The target is a lasso peptide biosynthesis PqqD family chaperone from Nocardiopsis alba.

Target sequence: MEFIDDTSIISTETEDGIVLLDQRKGVYWHLNGTAAEILRSLREDGDRDVAVAEIRDRYGIDESRARNDVEDLIRSLESVGVLRR

Starting nanobody binder, numbered sequentially: QVQLQESGGGLVQAGGSLRLSCAASGSPVIDLIVGWYRQAPGKQRELVAVILLQITGYADSVKGRFTISRDNAKNTVYLQMDSLRPEDTAVYYCNARDPDDSDDTYWGQGTQVTVSS

Modelled complex:
Amino acid sequence: MEFIDDTSIISTETEDGIVLLDQRKGVYWHLNGTAAEILRSLREDGDRDVAVAEIRDRYGIDESRARNDVEDLIRSLESVGVLRR
Amino acid sequence: QVQLQESGGGLVQAGGSLRLSCAASGSPVIDLIVGWYRQAPGKQRELVAVILLQITGYADSVKGRFTISRDNAKNTVYLQMDSLRPEDTAVYYCNARDPDDSDDTYWGQGTQVTVSS
């Protein structure tokens, strides 16, 4: 799993989460709540299983729900061209 | 099959607000990339806002003025439009597509938004 080069996607922390600017498309993406926390974990470690464990522990939810949330975010980011592979 | 029905368009004075609704059937909106596009006379259709799971995206031209949101219980996506300007005048279209099958997209029939100066 690999983030697209930062010359195309600019990431900024905000008070409500994370904003990703896609400079090629002229669109920005706003991640808040759990999505922002998942993105932070993926950027630090690049491992979906680590992200699942961190989200499960942080929010006190079961592993299957945490895994669904992580997988859904990864799929979303791939769909919009932020992640490759 | 996914079907989309827009509502909420109309005539509004500059600086005013409108909320557009896109009611979906045939698939839960949580499973789809749902977006709002607009087309002004003589111009190409352009992306305005899009929502997928907890990710929202906006064109620079509407940044800070429009908010896209989703109500899963009503299977409906909304576009809250604040601080409207005459240049926001367009037909607004709801669009949905499957994130795993980008060639299958669904469009609503559009709702007219007219912002008078």
């Amino acid at each position: 799993m690999e983030f697209i080069d930062d010359t195309s996607i600019i990431s900024t922390e905000t008070e409500d989460g994370i904003v990703l600017l896609d400079q090629r498309k002229g669109v920005y993406w706003h991640l808040n709540g759990t999505a922002a926390e998942i993105l932070r974990s993926l950027r630090e470690d690049g491992d979906r299983d680590v992200a699942v464990a961190e989200i499960r522990d942080r929010y006190g939810i079961d592993e299957s729900r945490a895994r669904n949330d992580v997988e859904d975010l990864i799929r979303s980011l791939e769909s919009v061209g932020v992640l490759r592979r | 099959q996914v079907q989309l029905q827009e509502s909420g368009g109309g005539l509004v004075q500059a600086g005013g607000s409108l909320r557009l609704s896109c009611a979906a059937s045939g698939s839960p909106v949580i499973d789809l990339i749902v977006g709002w596009y607009r087309q002004a006379p003589g111009k190409q259709r352009e992306l305005v806002a899009v929502i997928l799971l907890q990710i929202t995206g906006y064109a620079d031209s509407v940044k800070g003025r429009f908010t896209i949101s989703r109500d899963n219980a009503k299977n409906t996506v909304y576009l809250q439009m604040d601080s409207l300007r005459p240049e926001d005048t367009a037909v607004y279209y709801c669009n949905a597509r499957d994130p795993d099958d980008s060639d299958d997209t669904y469009w609503g029939q559009g709702t007219q938004v007219t912002v008078s100066s």

All structures and effects on binding here are computed predictions, not measurements.

## Mutant 1

Q: Binder Y58, in CDR2, makes a backbone-to-backbone hydrogen bond with target Y28. Does Y to E at position 58 make the predicted association less stable?

A: No, it becomes more stable, and the mutation is kept. E58 retains the backbone bond and also packs and hydrogen-bonds against target H30, which probably explains the gain. Binder I55 trades contact with target L73 and L77 for V80.

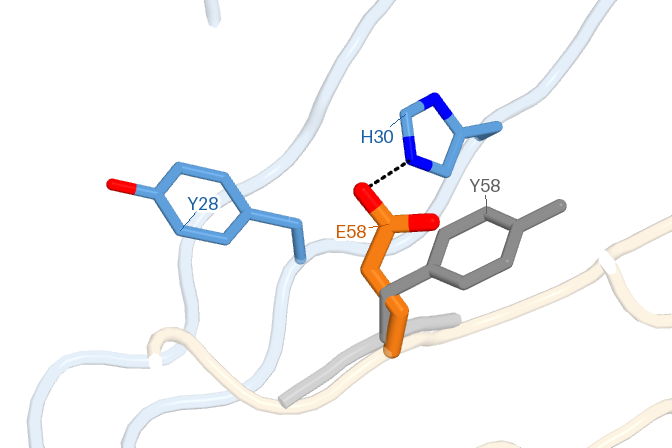
Y to E at position 58 beside target Y28 and H30, with the old side chain gray, the new one orange and target residues blue. These views use one predicted model apiece and draw its polar contacts as dashes; the description keeps to bonds found in a majority of the models.

## Mutant 2

Q: Binder G57 only grazes target strand residues V27, Y28 and W29. Is Y to be ranked below G here: does G to Y at position 57 give worse predicted binding than the best design so far?

A: Yes, far worse, with no reliable binding pose. Positions 56 and 58 both bond to the target's backbone, so there may be no room for a ring between them.

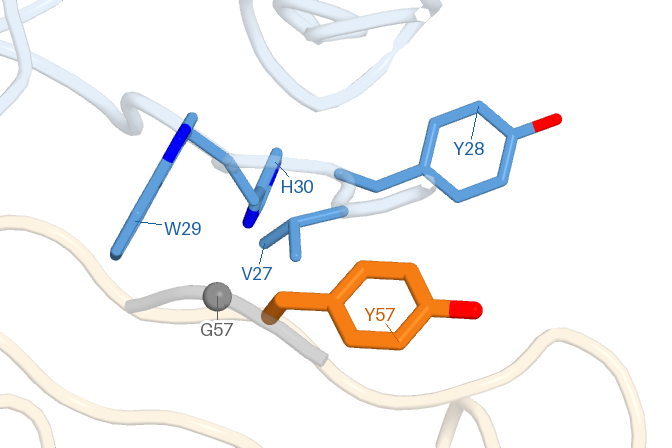
G to Y at position 57, near target V27, Y28, W29 and H30.

## Mutant 3

Q: What happens to predicted binding with G to L at position 57, replacing the same glycine that skims target V27 to W29?

A: It deteriorates sharply, and no dependable pose emerges. A flexible aliphatic side chain fails as the ring does, suggesting a need for glycine's small size or backbone freedom.

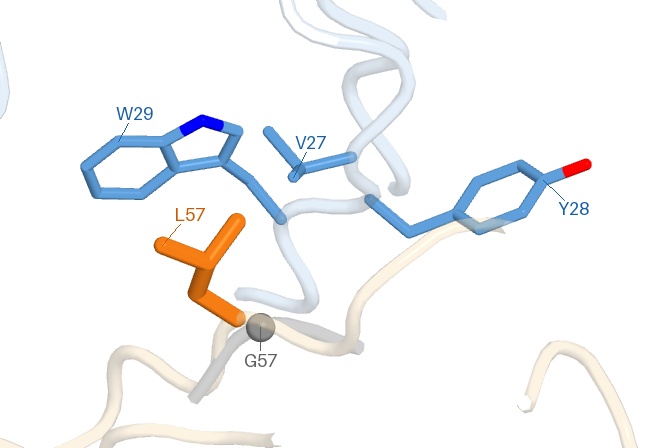
G to L at position 57, near target V27, Y28 and W29.

## Mutant 4

Q: In CDR2, binder L52 rests against target S76, and L53 against target D72. Do L to V at position 52 and L to G at position 53 impair predicted binding?

A: No, they improve it greatly, and both are kept. V52 still packs against S76, while G53 only brushes that residue. Less bulk may let the loop settle against the target's helix, though neither mutation can be credited alone.

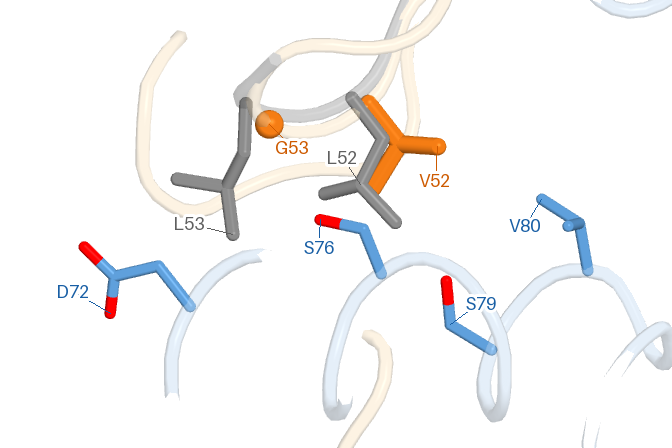
L to V at position 52 and L to G at position 53, with target D72, S76, S79 and V80.

## Mutant 5

Q: Binder P99, in CDR3, scarcely reaches target S79. With P to I at position 99, is the binder expected to hold the target more firmly?

A: Yes, more firmly, and the mutation carries forward. I99 packs against target R75, plausibly using the arginine's hydrocarbon stem as a nonpolar surface.

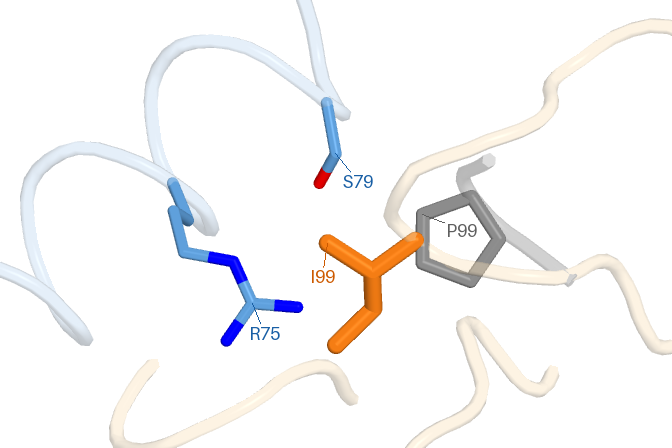
P to I at position 99, with target R75 and S79.

## Mutant 6

Q: Binder R97, in CDR3, lightly touches target S79. Say we make R to Y at position 97: predicted gain, loss or no real change?

A: A large loss. Y97 touches S79 just as lightly, so the contacts do not explain it. A rigid ring may fit poorly here.

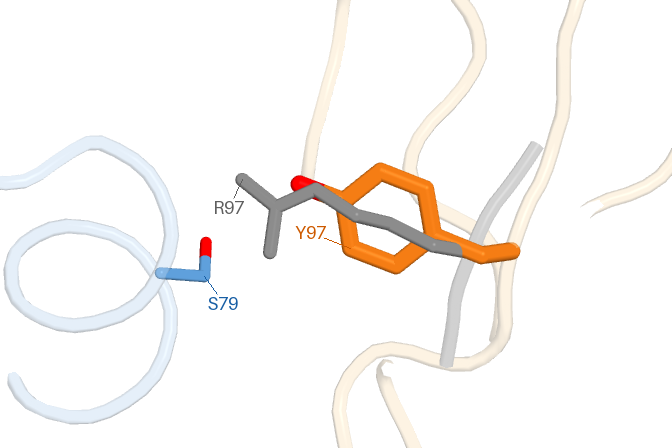
R to Y at position 97, beside target S79.

## Mutant 7

Q: Binder Q54 lies against target A35, and G57 grazes target V27 to W29. Do Q to Y at position 54 and G to L at position 57 destabilize the modelled association?

A: Yes, severely, leaving no trustworthy pose. L57 has already done this alone, so the result says little about Y54.

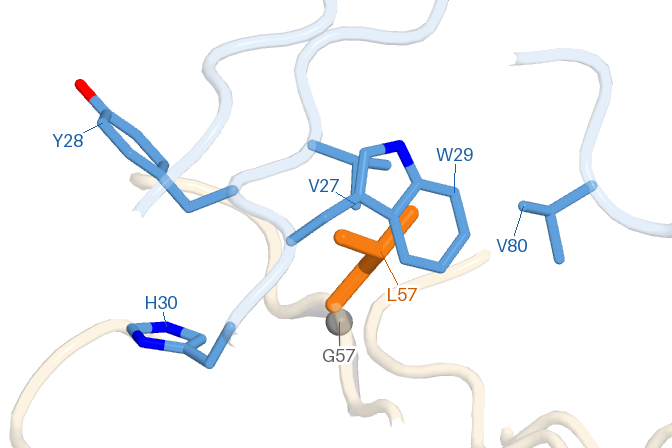
G to L at position 57, laid onto the earlier design's pose near target V27 to H30 and V80.

## Mutant 8

Q: Binder G57 skims target V27 to W29, while E58 bonds to target Y28 and H30. Is a mutant with G to V at position 57 and E to H at position 58 predicted to bind worse than the best design so far?

A: Yes, far worse, and it cannot be placed with confidence. Crowding at 57 would fit the earlier mutants, but losing the glutamate may also matter.

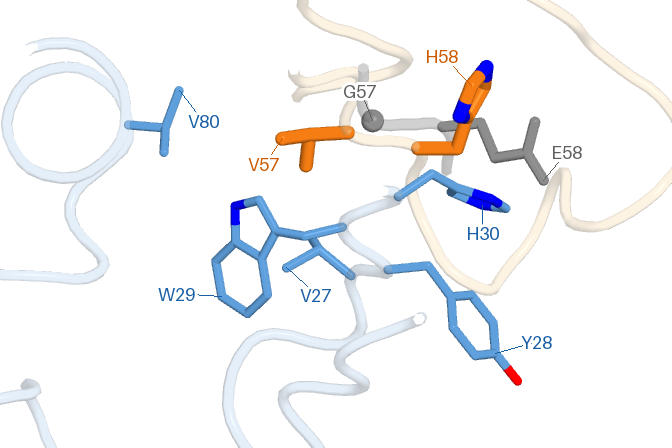
G to V at position 57 and E to H at position 58, near target V27 to H30 and V80.

## Mutant 9

Q: Binder V50 packs against target W29, and T56 pairs backbones with target H30. What happens to binding with V to N at position 50 and T to A at position 56?

A: It is predicted to deteriorate greatly, although both contacts persist. A polar amide may suit the tryptophan ring less well than valine does, but the two mutations are not separated.

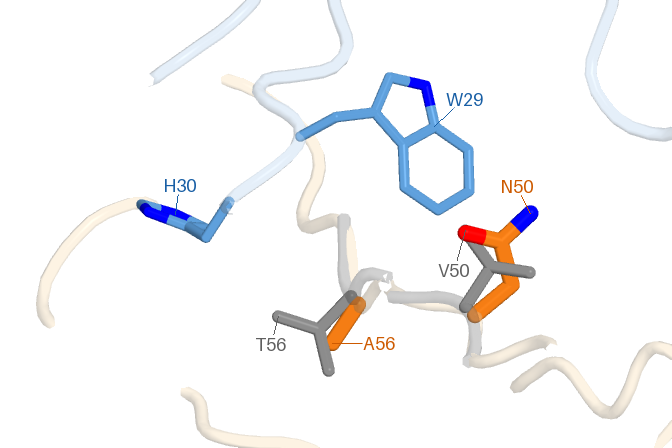
V to N at position 50 and T to A at position 56, with target W29 and H30.

## Mutant 10

Q: Binder S102, in CDR3, has no consistent contact with the target. Does S to T at position 102 impair predicted binding?

A: No, binding is left about the same, and serine stays. T102 just reaches target R85, apparently too marginally to matter.

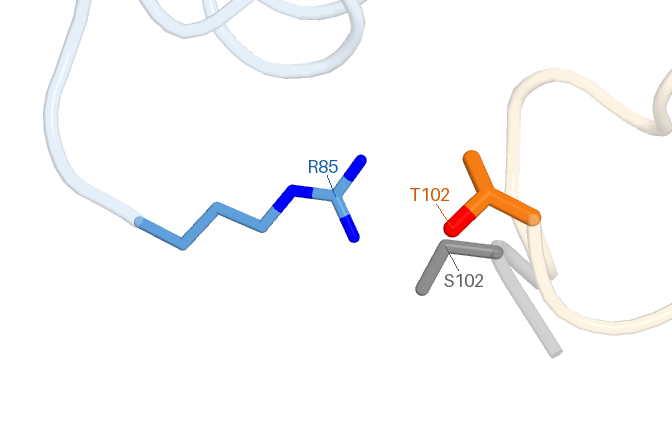
S to T at position 102, near target R85.

## Mutant 11

Q: Binder V52 sits against target S76. With V to F at position 52, is the binder expected to hold on more firmly?

A: No, far less firmly, with no credible pose. Leucine and valine both fit here, so the ring is probably too bulky for the space beside the helix.

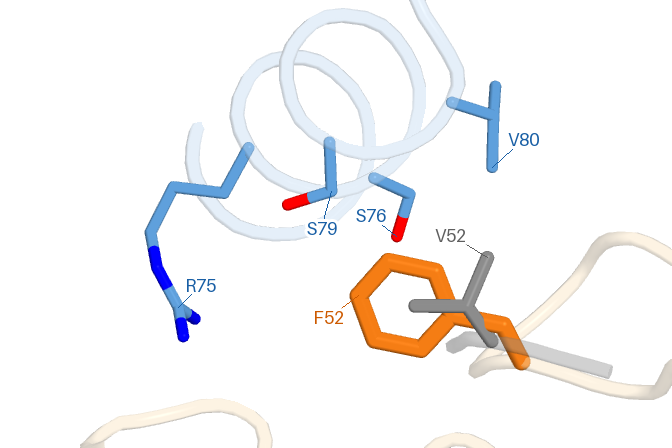
V to F at position 52, near target R75, S76, S79 and V80.

## Mutant 12

Q: Binder T56 hydrogen-bonds with target H30, backbone to backbone. Say we make T to L at position 56: predicted gain, loss or no real change?

A: No real change, and threonine stays. L56 makes the same bond, which needs no particular side-chain group.

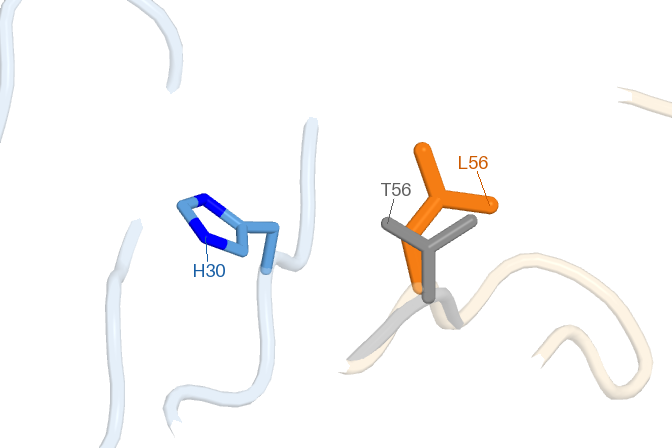
T to L at position 56, beside target H30.

## Mutant 13

Q: Binder I33, in CDR1, packs against target S79, and A59, in CDR2, brushes target G26 and V27. Do I to V at position 33 and A to V at position 59 make the predicted association less stable?

A: No, it becomes more stable, and both are kept. V33 only grazes target S79 and V80, V59 has the same faint contacts as alanine, and binder D60 loses a backbone bond with target G26. These contacts do not explain the gain.

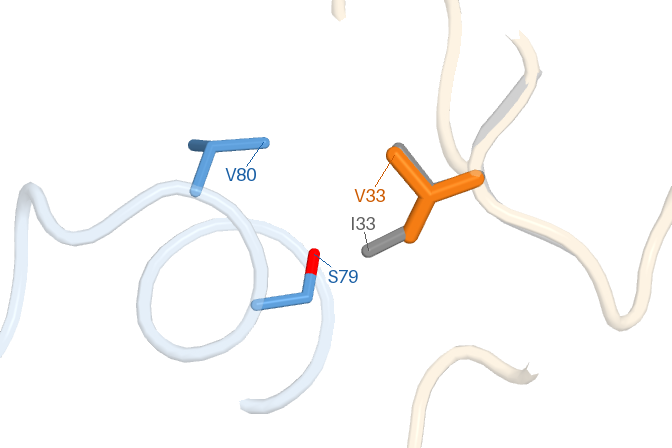
I to V at position 33, with target S79 and V80.

## Mutant 14

Q: Binder V50 leans on target W29, and T56 bonds to the backbone of target H30. Is a mutant with V to T at position 50 and T to G at position 56 predicted to bind worse than the best design so far?

A: Yes, worse. Both contacts survive, and binder I55 and I99 even gain packing against target W29 and S79, respectively. Polarity beside the tryptophan may again be costly, or glycine may loosen the paired backbone.

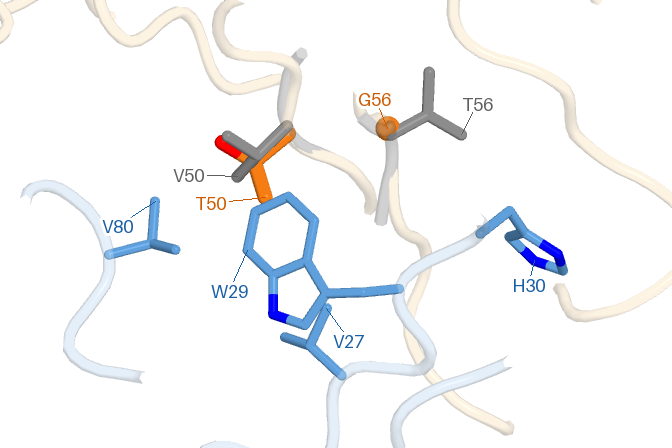
V to T at position 50 and T to G at position 56, with target V27, W29, H30 and V80.

## Mutant 15

Q: Binder G57 lightly touches target V27 to W29, and E58 engages target Y28 and H30. What happens to binding with G to P at position 57 and E to W at position 58?

A: It is predicted to deteriorate sharply, with no reliable pose. Proline may distort the backbone pairing, and tryptophan removes the carboxylate beside H30. Either could be responsible.

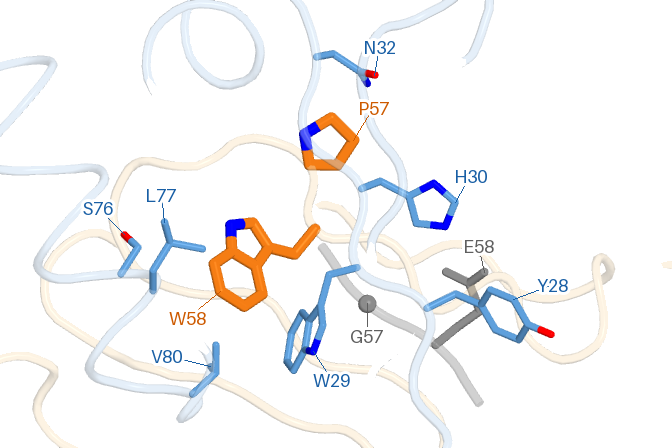
G to P at position 57 and E to W at position 58, laid onto the earlier design's pose near target Y28, W29 and H30.

## Mutant 16

Q: Binder R97 now hydrogen-bonds to the backbone of target S79. Does R to S at position 97 impair predicted binding?

A: No, binding is about level, and arginine stays. S97 has no lasting target contact, while binder I55 gains packing against target W29, L73 and L77, perhaps compensating. The earlier loss with tyrosine therefore seems to reflect the ring more than the missing arginine.

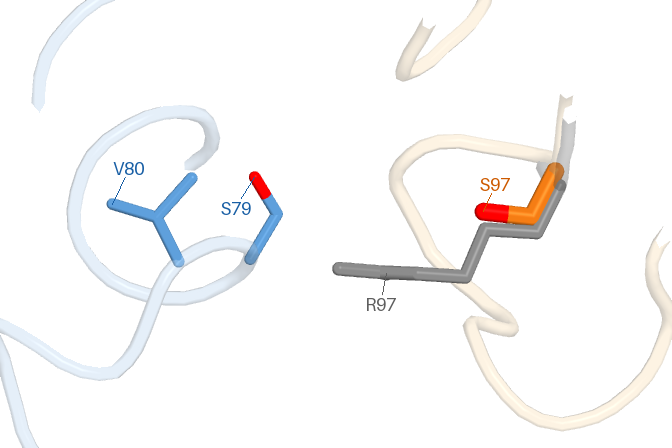
R to S at position 97, near target S79 and V80.

## Mutant 17

Q: Binder V52 packs against target S76, and I55 against target L31 and S76. With V to I at position 52 and I to K at position 55, is the binder expected to hold on more firmly?

A: No, far less firmly, and no convincing pose is found. A charge in the largely nonpolar surroundings of position 55 is the likelier cause, though neither mutation is tested alone.

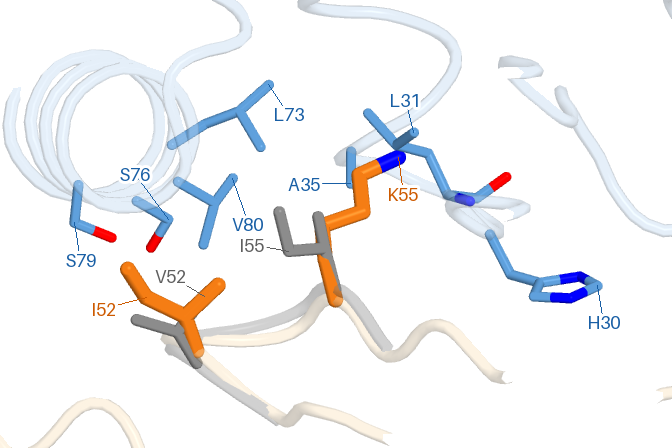
V to I at position 52 and I to K at position 55, laid onto the earlier design's pose near target L31, L73, S76 and V80.

## The best design

Mutant 13 is the best overall, with a confidently modelled interface and far better predicted binding than the start. Its changed residues are V33, V52, G53, E58, V59 and I99.

Final sequence: QVQLQESGGGLVQAGGSLRLSCAASGSPVIDLVVGWYRQAPGKQRELVAVIVGQITGEVDSVKGRFTISRDNAKNTVYLQMDSLRPEDTAVYYCNARDIDDSDDTYWGQGTQVTVSS

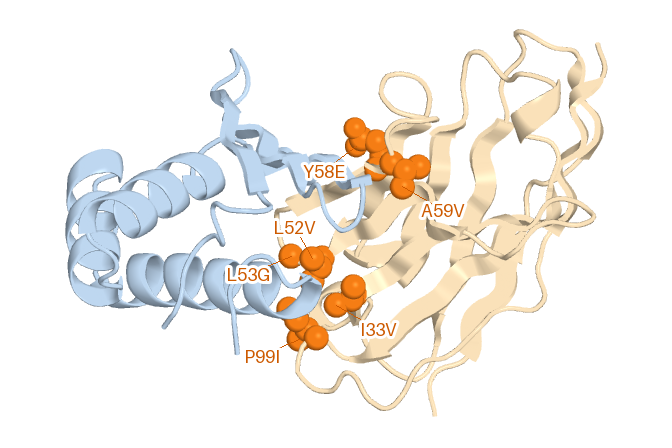
The final complex, with the target pale blue, the binder pale orange and side chains that differ from the start as orange spheres.

## What the target wants

The predictions favor a CDR2 that pairs with the target's strand, binder 56 with H30 and binder 58 with Y28. Position 56 accepts threonine or leucine, and glutamate at 58 adds a hydrogen bond to H30. Binder framework residues D60 and K63 also rest against target Y28.

They also favor modest nonpolar side chains: binder V50 on target W29, V52 on S76 with glycine next door at 53, and I55 on L31 and S76. In CDR3, I99 packs against target R75 while D100 forms a salt bridge with it. The bond from binder R97 to target S79 appears dispensable.

Above all, the predictions argue against replacing binder G57, since every mutant that does so loses its pose. They also disfavor aromatic rings at 52 and 97 and, on the weaker evidence of paired mutations, polar residues at 50 and lysine at 55.